# Variants of a minibinder against a bacterial HTH arsR-type domain-containing protein

Target sequence: MFVQRAMEHLYEDDALELAEIFHLLGDASRLRIVYACLAGPVSAGVLASGLGLSPSLVSHHLRLLKAARILASERRGRQIFYSALDDHIRDMLRDMVIHIKEDHGEDTV

Starting binder sequence: PSPFAIDFVEQLFEVVRKFIEEDDPPTPREIQDLGYAYFEFEFLLSPDQQRRLLAIIGMYFNGEASKEELLRRLEALAEDWRETVRRQ

Predicted complex (target, then binder):
Amino acid sequence: MFVQRAMEHLYEDDALELAEIFHLLGDASRLRIVYACLAGPVSAGVLASGLGLSPSLVSHHLRLLKAARILASERRGRQIFYSALDDHIRDMLRDMVIHIKEDHGEDTV
Amino acid sequence: PSPFAIDFVEQLFEVVRKFIEEDDPPTPREIQDLGYAYFEFEFLLSPDQQRRLLAIIGMYFNGEASKEELLRRLEALAEDWRETVRRQ
């Protein structure tokens, strides 16, 4: 006797939103920016200097990442700091880094 | 604009307000980060609103108006921007 599992569904609107997130994460500079924000809030100037990115590139990427709800921003005094929107974004990216570093063996499907 | 875009522009206005209100000179990093914030959000402002914000920032750094006058101009700009958003 078999127990048939229900197929999981992703609603079309959710699929479109997730696809936009992954499309935006498909850029190495944007990934480096998001990853630099995972440990805690970081200002744009620290991102630019720490990653060796031009000011215009950092501003552009931060705008896109905030609009896509990947990063959040918070004002602290005269500066704006950026962090992962929530723990889900942080956990997903850290898990993907673990994934790419794991030895999966050659006999897996 | 999305609710997140509204919050972002409000954060920019609050950063500029904090520059004007604080007596301590801003640090080089704070000045640099103001530039990053402006370029990140300028596209959400009309050309007139952009000119007004840049004028406020310029007058602040050049010492060309009192704190009270700069804050008055900033509040007028922020309200004008909020009205623009309400009409969308």

All structures and binding effects described here were predicted by computation, and none is an experimental finding.

## Asparagine in place of Gln11, alanine in place of Glu22

Predicted binding under these two changes was impaired. Gln11, in the binder's first helix, had hydrogen-bonded to target Ser73, while Glu22, in the following loop, had rested against target Arg78. The mutant could not be placed reliably on the target, and neither change could be blamed alone.

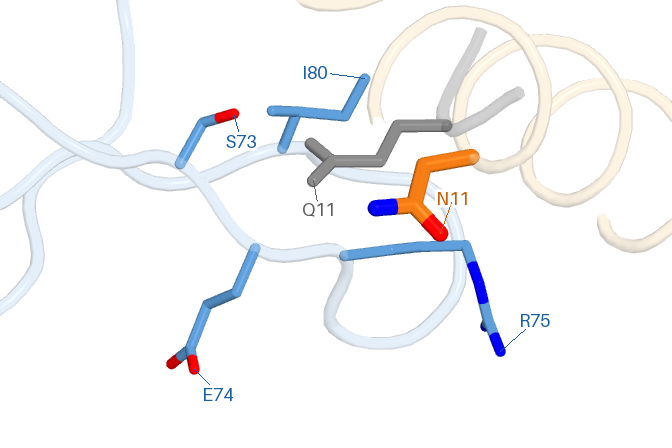
Asparagine in place of Gln11 near target Ser73, Glu74, Arg75 and Ile80, with the old side chain gray, the new one orange and target residues blue. Here and below, any dashes link polar atoms that lie close in one sampled model; the text counts only contacts that most of the models share.

## Serine in place of Phe8

Following this change in the binder's first helix, modelled binding was sharply reduced. Phe8 had lain against target Lys66, and the mutant had no dependable bound structure. A small, polar serine probably could not replace the ring's cover of the lysine's hydrocarbon stem.

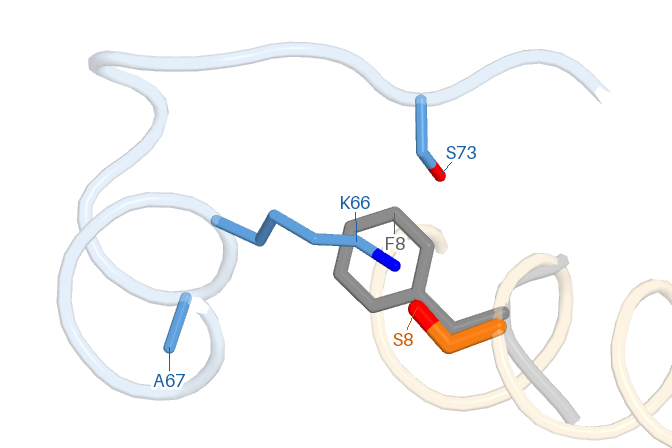
Serine in place of Phe8, overlaid on the incumbent's pose near target Lys66, Ala67 and Ser73.

## Glutamine in place of Phe41

In predicted binding, glutamine at this second-helix position made the binder far inferior to the incumbent. Phe41 had also leaned on target Lys66. The mutant's placement was uncertain, but a polar amide may have suited this spot less than a hydrophobic group.

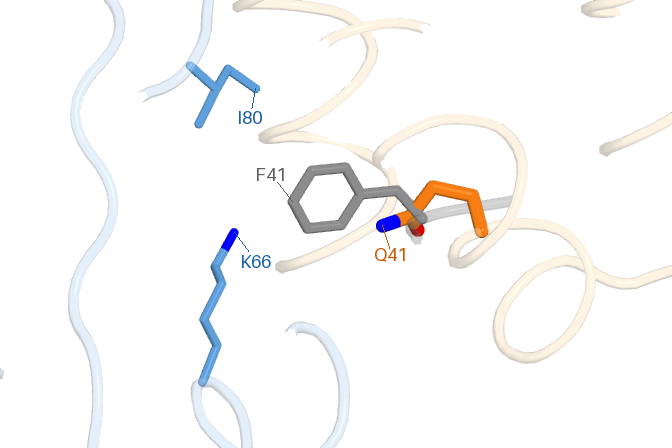
Glutamine in place of Phe41, overlaid on the incumbent's pose near target Lys66 and Ile80.

## Glutamine in place of Val15

With glutamine at position 15, the binder was predicted to bind much less tightly. Val15, in the first helix, had nestled among target Arg75, Arg78 and Ile80. No convincing complex emerged, perhaps because glutamine was too long and polar for that niche.

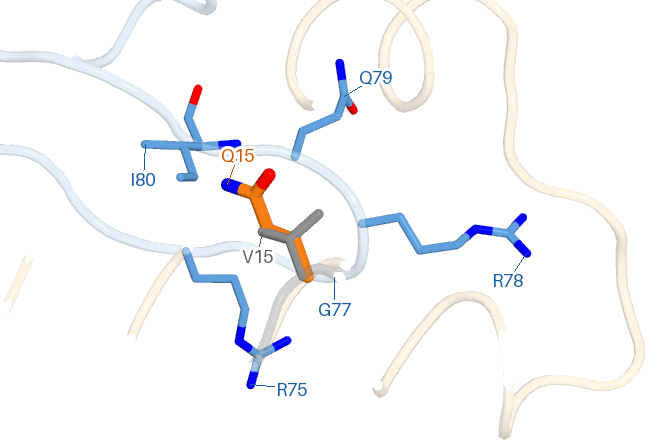
Glutamine in place of Val15, overlaid on the incumbent's pose near target Arg75, Arg78 and Ile80.

## Leucine in place of Phe39

Computed binding under this second-helix change was improved, and the mutant became the incumbent. Binder Phe39 had only grazed target Ser59, whereas leucine settled against target Pro55. Its branched side chain plausibly fitted the proline ring well enough to outweigh the loss of contact between binder Phe41 and target Lys66.

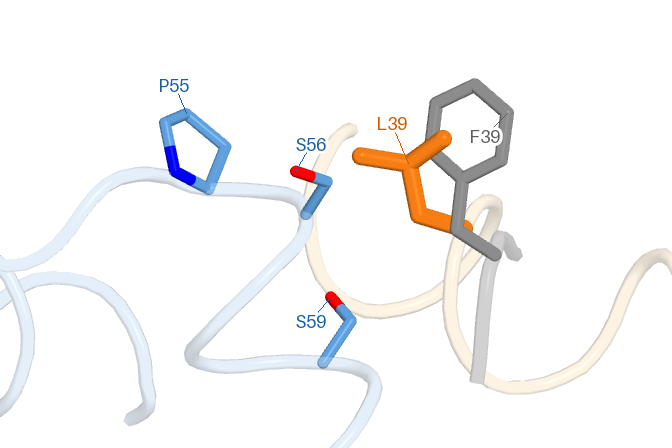
Leucine in place of Phe39, with target Pro55, Ser56 and Ser59.

## Glutamine in place of Phe4, arginine in place of Glu40

Following these changes, predicted binding was greatly reduced. Binder Phe4, in the first helix, had contacted target Arg69. Binder Glu40, in the second, had formed a salt bridge with target Lys66 and a hydrogen bond with target Tyr82, while lying against target Arg63. Reversing its charge among basic residues was a plausible cause, but the changes came together and left no trustworthy complex to inspect.

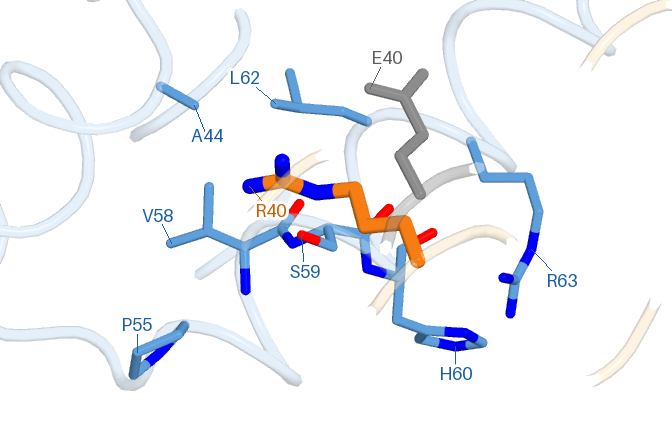
Arginine in place of Glu40, overlaid on the incumbent's pose near target Ser59, Leu62 and Arg63.

## Tryptophan in place of Phe41

In modelled binding, tryptophan at position 41 left the binder far behind the incumbent, in which Phe41 now rested on target Ile80. The mutant found no clear binding position. Taken with the glutamine result, this suggested that both size and hydrophobicity mattered here, the indole perhaps being too bulky.

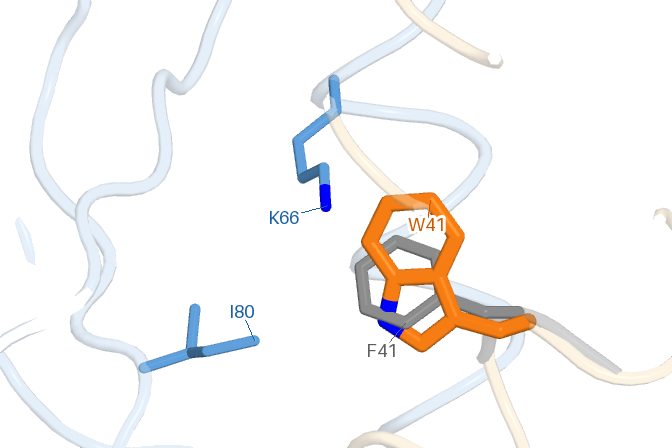
Tryptophan in place of Phe41, overlaid on the incumbent's pose near target Lys66 and Ile80.

## Aspartate in place of Glu30

With aspartate at position 30, the binder was expected to bind far less tightly. Glu30, early in the second helix, had touched target Gln79 and formed a salt bridge with target Arg78. Aspartate kept the charge but was one carbon shorter, so reach probably mattered, although the mutant's geometry was too uncertain to confirm it.

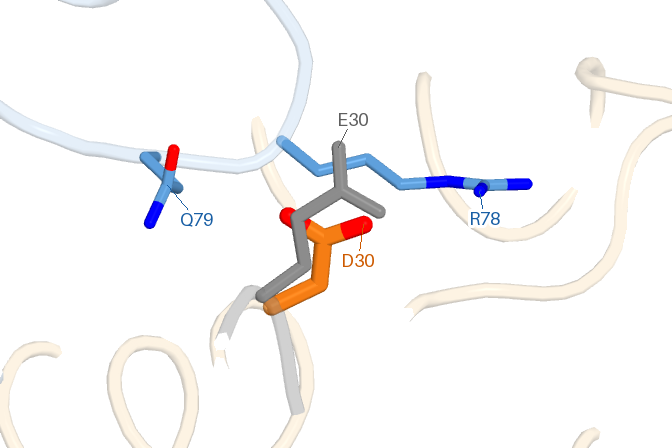
Aspartate in place of Glu30, with target Arg78 and Gln79.

## Proline in place of Phe8, arginine in place of Leu12

Predicted binding under these first-helix changes was severely impaired, and no reliable complex was obtained. Binder Phe8 had covered target Lys66, and binder Leu12 had brushed target Ile80. Proline removed the aromatic ring and could have distorted the helix, while arginine brought charge to a nonpolar spot. Either might have accounted for the loss.

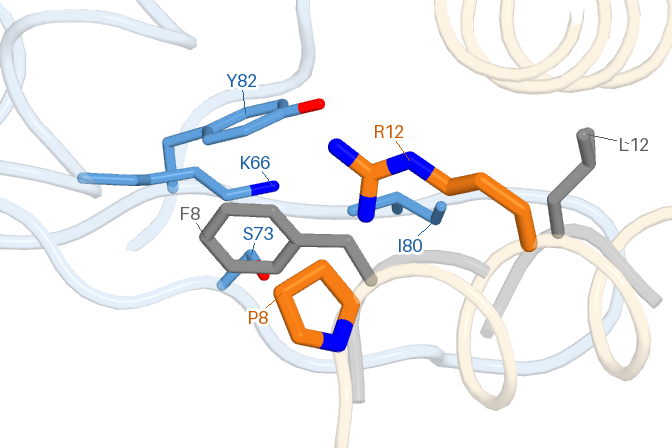
Proline in place of Phe8 and arginine in place of Leu12, overlaid on the incumbent's pose near target Lys66, Ser73, Ile80 and Tyr82.

## Lysine in place of Phe19

Following this change late in the binder's first helix, computed binding fell steeply. Phe19 had lain against target Arg78, a favorable pairing of an aromatic ring with arginine. Lysine presumably introduced repulsion instead, though the mutant could not be positioned with confidence.

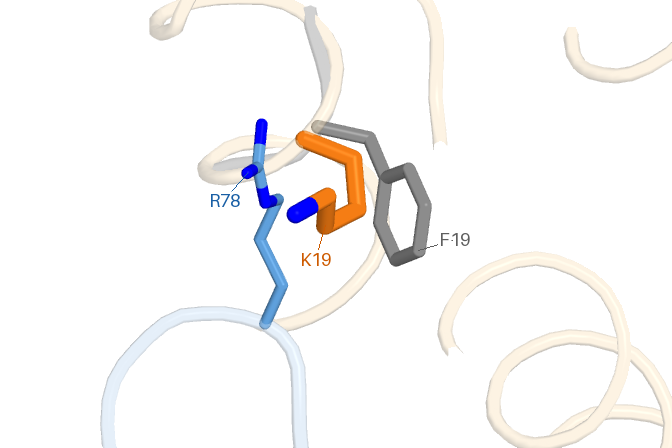
Lysine in place of Phe19, overlaid on the incumbent's pose near target Arg78.

## Aspartate in place of Ala5

In predicted binding, aspartate at position 5 made the binder superior to the incumbent, and it was carried forward. Neither residue kept a consistent contact with the target. Elsewhere, backbone hydrogen bonding to target Arg78 shifted from binder Pro25 to binder Phe19 and Glu22. The contacts did not clearly explain the gain, though an acid near the start of the first helix might have stabilized it or complemented the target's basic surface.

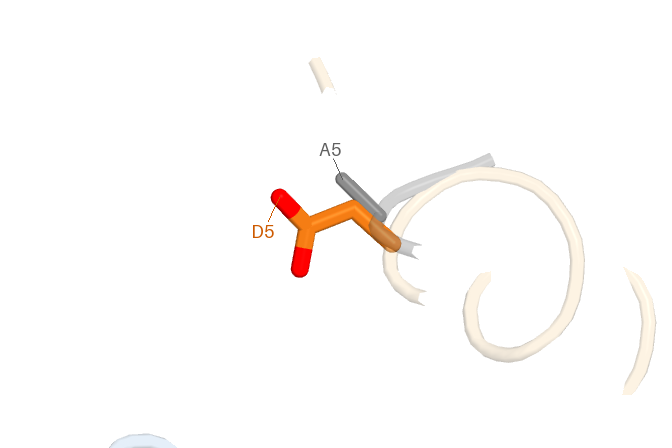
Aspartate in place of Ala5, with no target residue near enough to be drawn.

## Alanine in place of Arg29, aspartate in place of Phe43

With these second-helix changes, the binder was predicted to bind more tightly, and both were kept. Binder Arg29 had contacted target Gly45 and Val46, hydrogen-bonding to the glycine's backbone; alanine merely skimmed target Gln79. Binder Phe43 had rested on target Arg63, with which aspartate now formed a salt bridge.

Target Arg63 also gained a salt bridge from binder Asp5 and a hydrogen bond to its backbone from binder Glu40, while backbone bonding to target Arg78 reverted from binder Phe19 and Glu22 to Pro25. Better charge matching was a reasonable explanation, but neither change was tested alone.

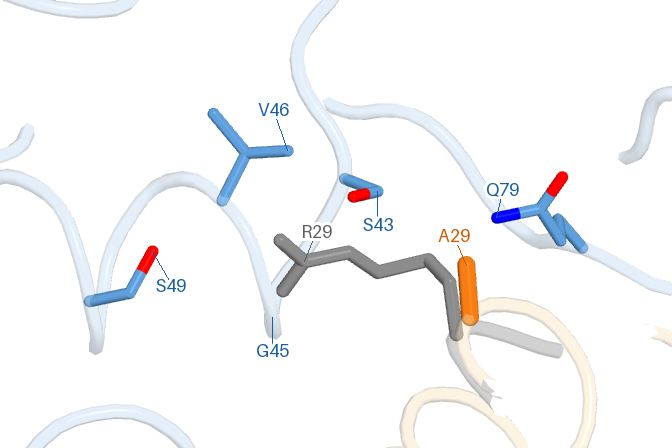
Alanine in place of Arg29, with target Gly45, Val46 and Gln79.

## Alanine in place of Lys18

Modelled binding under this first-helix change was roughly preserved, and the incumbent stayed. Binder Lys18 had touched target Gly77 and Arg78, and alanine retained only the latter. Binder Gln11 lost its bond to the backbone of target Ser73, and the backbone bonds around target Arg78 shuffled again. Lysine's length and charge seemed dispensable.

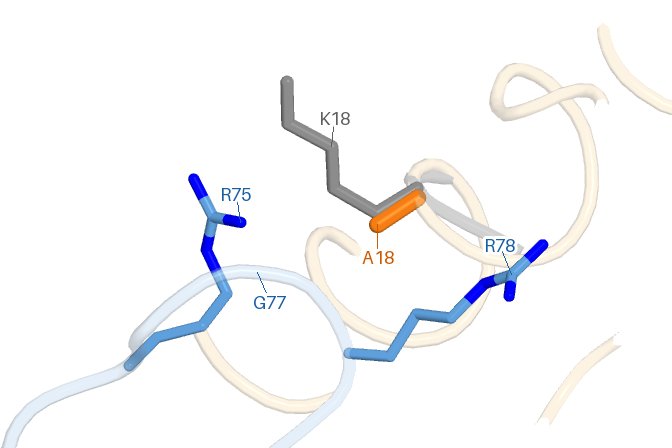
Alanine in place of Lys18, with target Arg75, Gly77 and Arg78.

## Valine in place of Phe8, arginine in place of Glu22

Following these changes, predicted binding was greatly reduced, leaving no credible bound arrangement. Binder Phe8 had by now spanned target Lys66, Ile80 and Tyr82, while the binder's loop residue Glu22 had only just reached target Arg78. Losing the ring was consistent with the earlier position 8 results, but repulsion between the arginines could also have contributed.

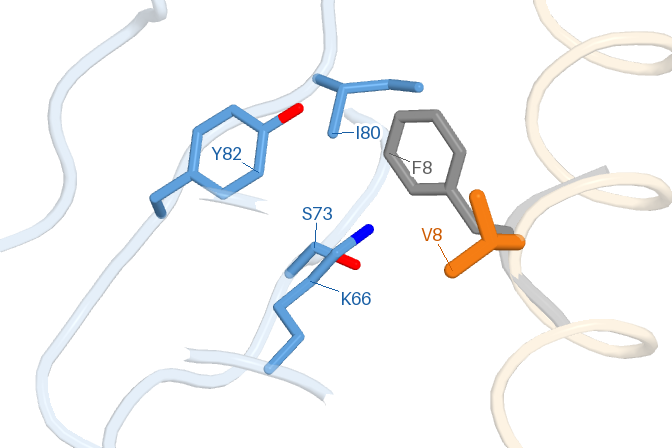
Valine in place of Phe8, overlaid on the incumbent's pose near target Lys66, Ser73, Ile80 and Tyr82.

## Glutamine in place of Phe4, valine in place of Phe41

In computed binding, this pair made the mutant superior to the incumbent, which it replaced. Binder position 4 traded its contact with target Arg69 for a glancing one with target Ala67. Position 41 made only marginal contact with target Arg63, both before and after.

The gain may have been indirect. Binder Phe8 moved from target Ile80 and Tyr82 to target Arg63 and Ala67, and binder Gln11 exchanged a hydrogen bond to the backbone of target Ser73 for one to target Lys66. Neither change could be credited alone, but the tolerance of Gln4 here pointed toward Arg40 as the problem in the earlier pairing.

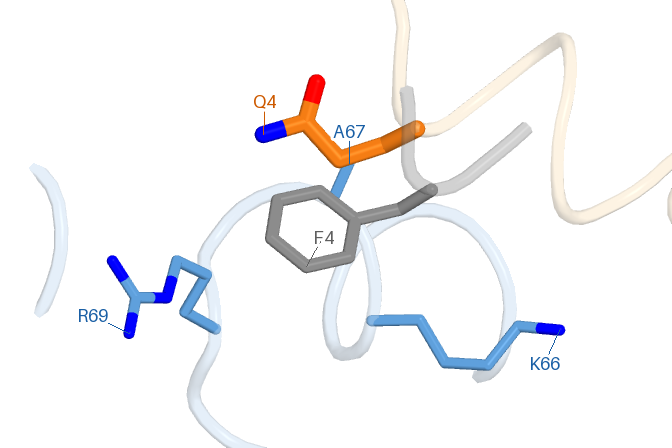
Glutamine in place of Phe4, with target Lys66, Ala67 and Arg69.

## Glutamine in place of Phe19, tryptophan in place of Glu40

With these changes, the binder was predicted to bind far less tightly. Binder Gln19 still met target Arg78, though without an aromatic face. Binder Trp40 lay against target Leu62, Arg63, Lys66 and Tyr82, but lacked glutamate's salt bridge to the lysine and hydrogen bond to the tyrosine. Binder Gln4 gained contacts, while Phe8 and Gln11 lost their newly acquired ones. Bulk apparently did not replace the lost chemistry, although the blame could not be divided between the changes.

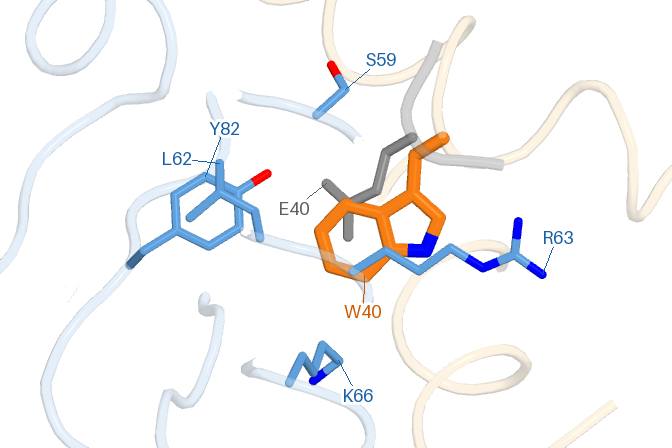
Tryptophan in place of Glu40, with target Leu62, Arg63, Lys66 and Tyr82.

## Glutamine in place of Lys18

Predicted binding under this change was essentially preserved, and the incumbent was retained. Glutamine kept the contacts with target Gly77 and Arg78 and added target Arg75. In the binder's loop, Pro25 replaced Glu22 in backbone bonding to target Arg78, and Pro26 lost touch with that arginine. As with alanine, position 18 appeared permissive.

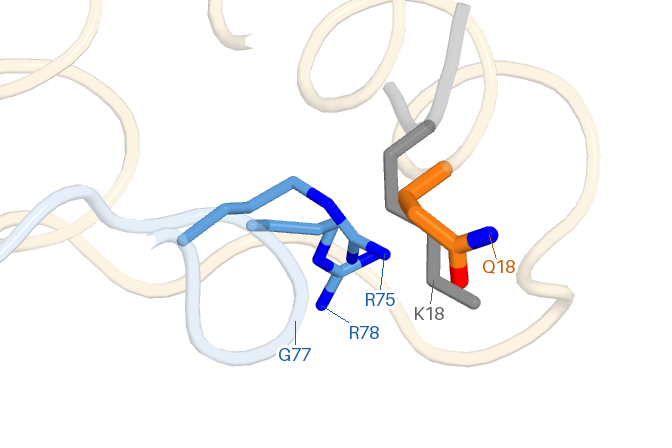
Glutamine in place of Lys18, with target Arg75, Gly77 and Arg78.

## The final design and what the predictions favored

The best design carried glutamine in place of Phe4, aspartate in place of Ala5, alanine in place of Arg29, leucine in place of Phe39, valine in place of Phe41 and aspartate in place of Phe43. Its predicted binding was far better than the starting binder's, and its interface was modelled with confidence.

Final binder sequence: PSPQDIDFVEQLFEVVRKFIEEDDPPTPAEIQDLGYAYLEVEDLLSPDQQRRLLAIIGMYFNGEASKEELLRRLEALAEDWRETVRRQ

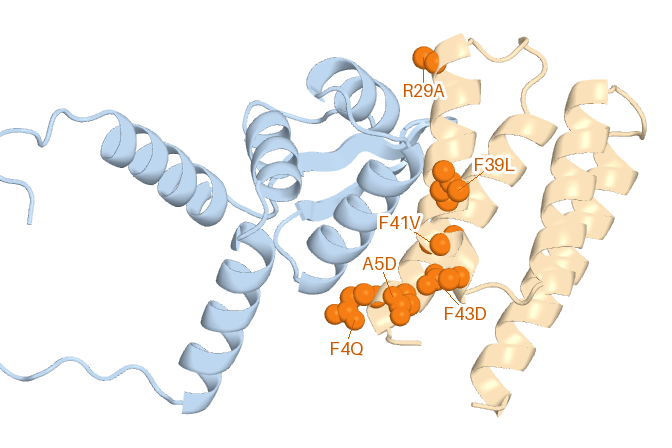
The final complex, with the target pale blue, the binder pale orange and side chains that differ from the start as orange spheres.

The predictions favored acids facing the target's basic residues: binder Asp5 and Asp43 at target Arg63, binder Glu40 at target Lys66 and Tyr82, and binder Glu30, at its full length, at target Arg78. They also favored aromatic rings at binder positions 8 and 19, compact hydrophobic valine at 15, and leucine at 39 against target Pro55. Binder Gln11 supplied hydrogen bonds to target Lys66 and Ser73. Binder Asp33 bonded to target Ser43, Gly45 and Gln79, and binder Tyr36 lay among target Ala44, Ala48, Pro55 and Val58, but neither was varied.

Binder position 18 was flexible, and positions 4 and 29 gave up their large side chains in improved double mutants. Position 41 seemed to suit a hydrophobic residue no larger than phenylalanine. The predictions argued against removing the rings at 8 and 19, placing glutamine at 15 or 41, shortening Glu30 and, on the evidence of paired changes only, replacing Glu40 with a basic or bulky residue.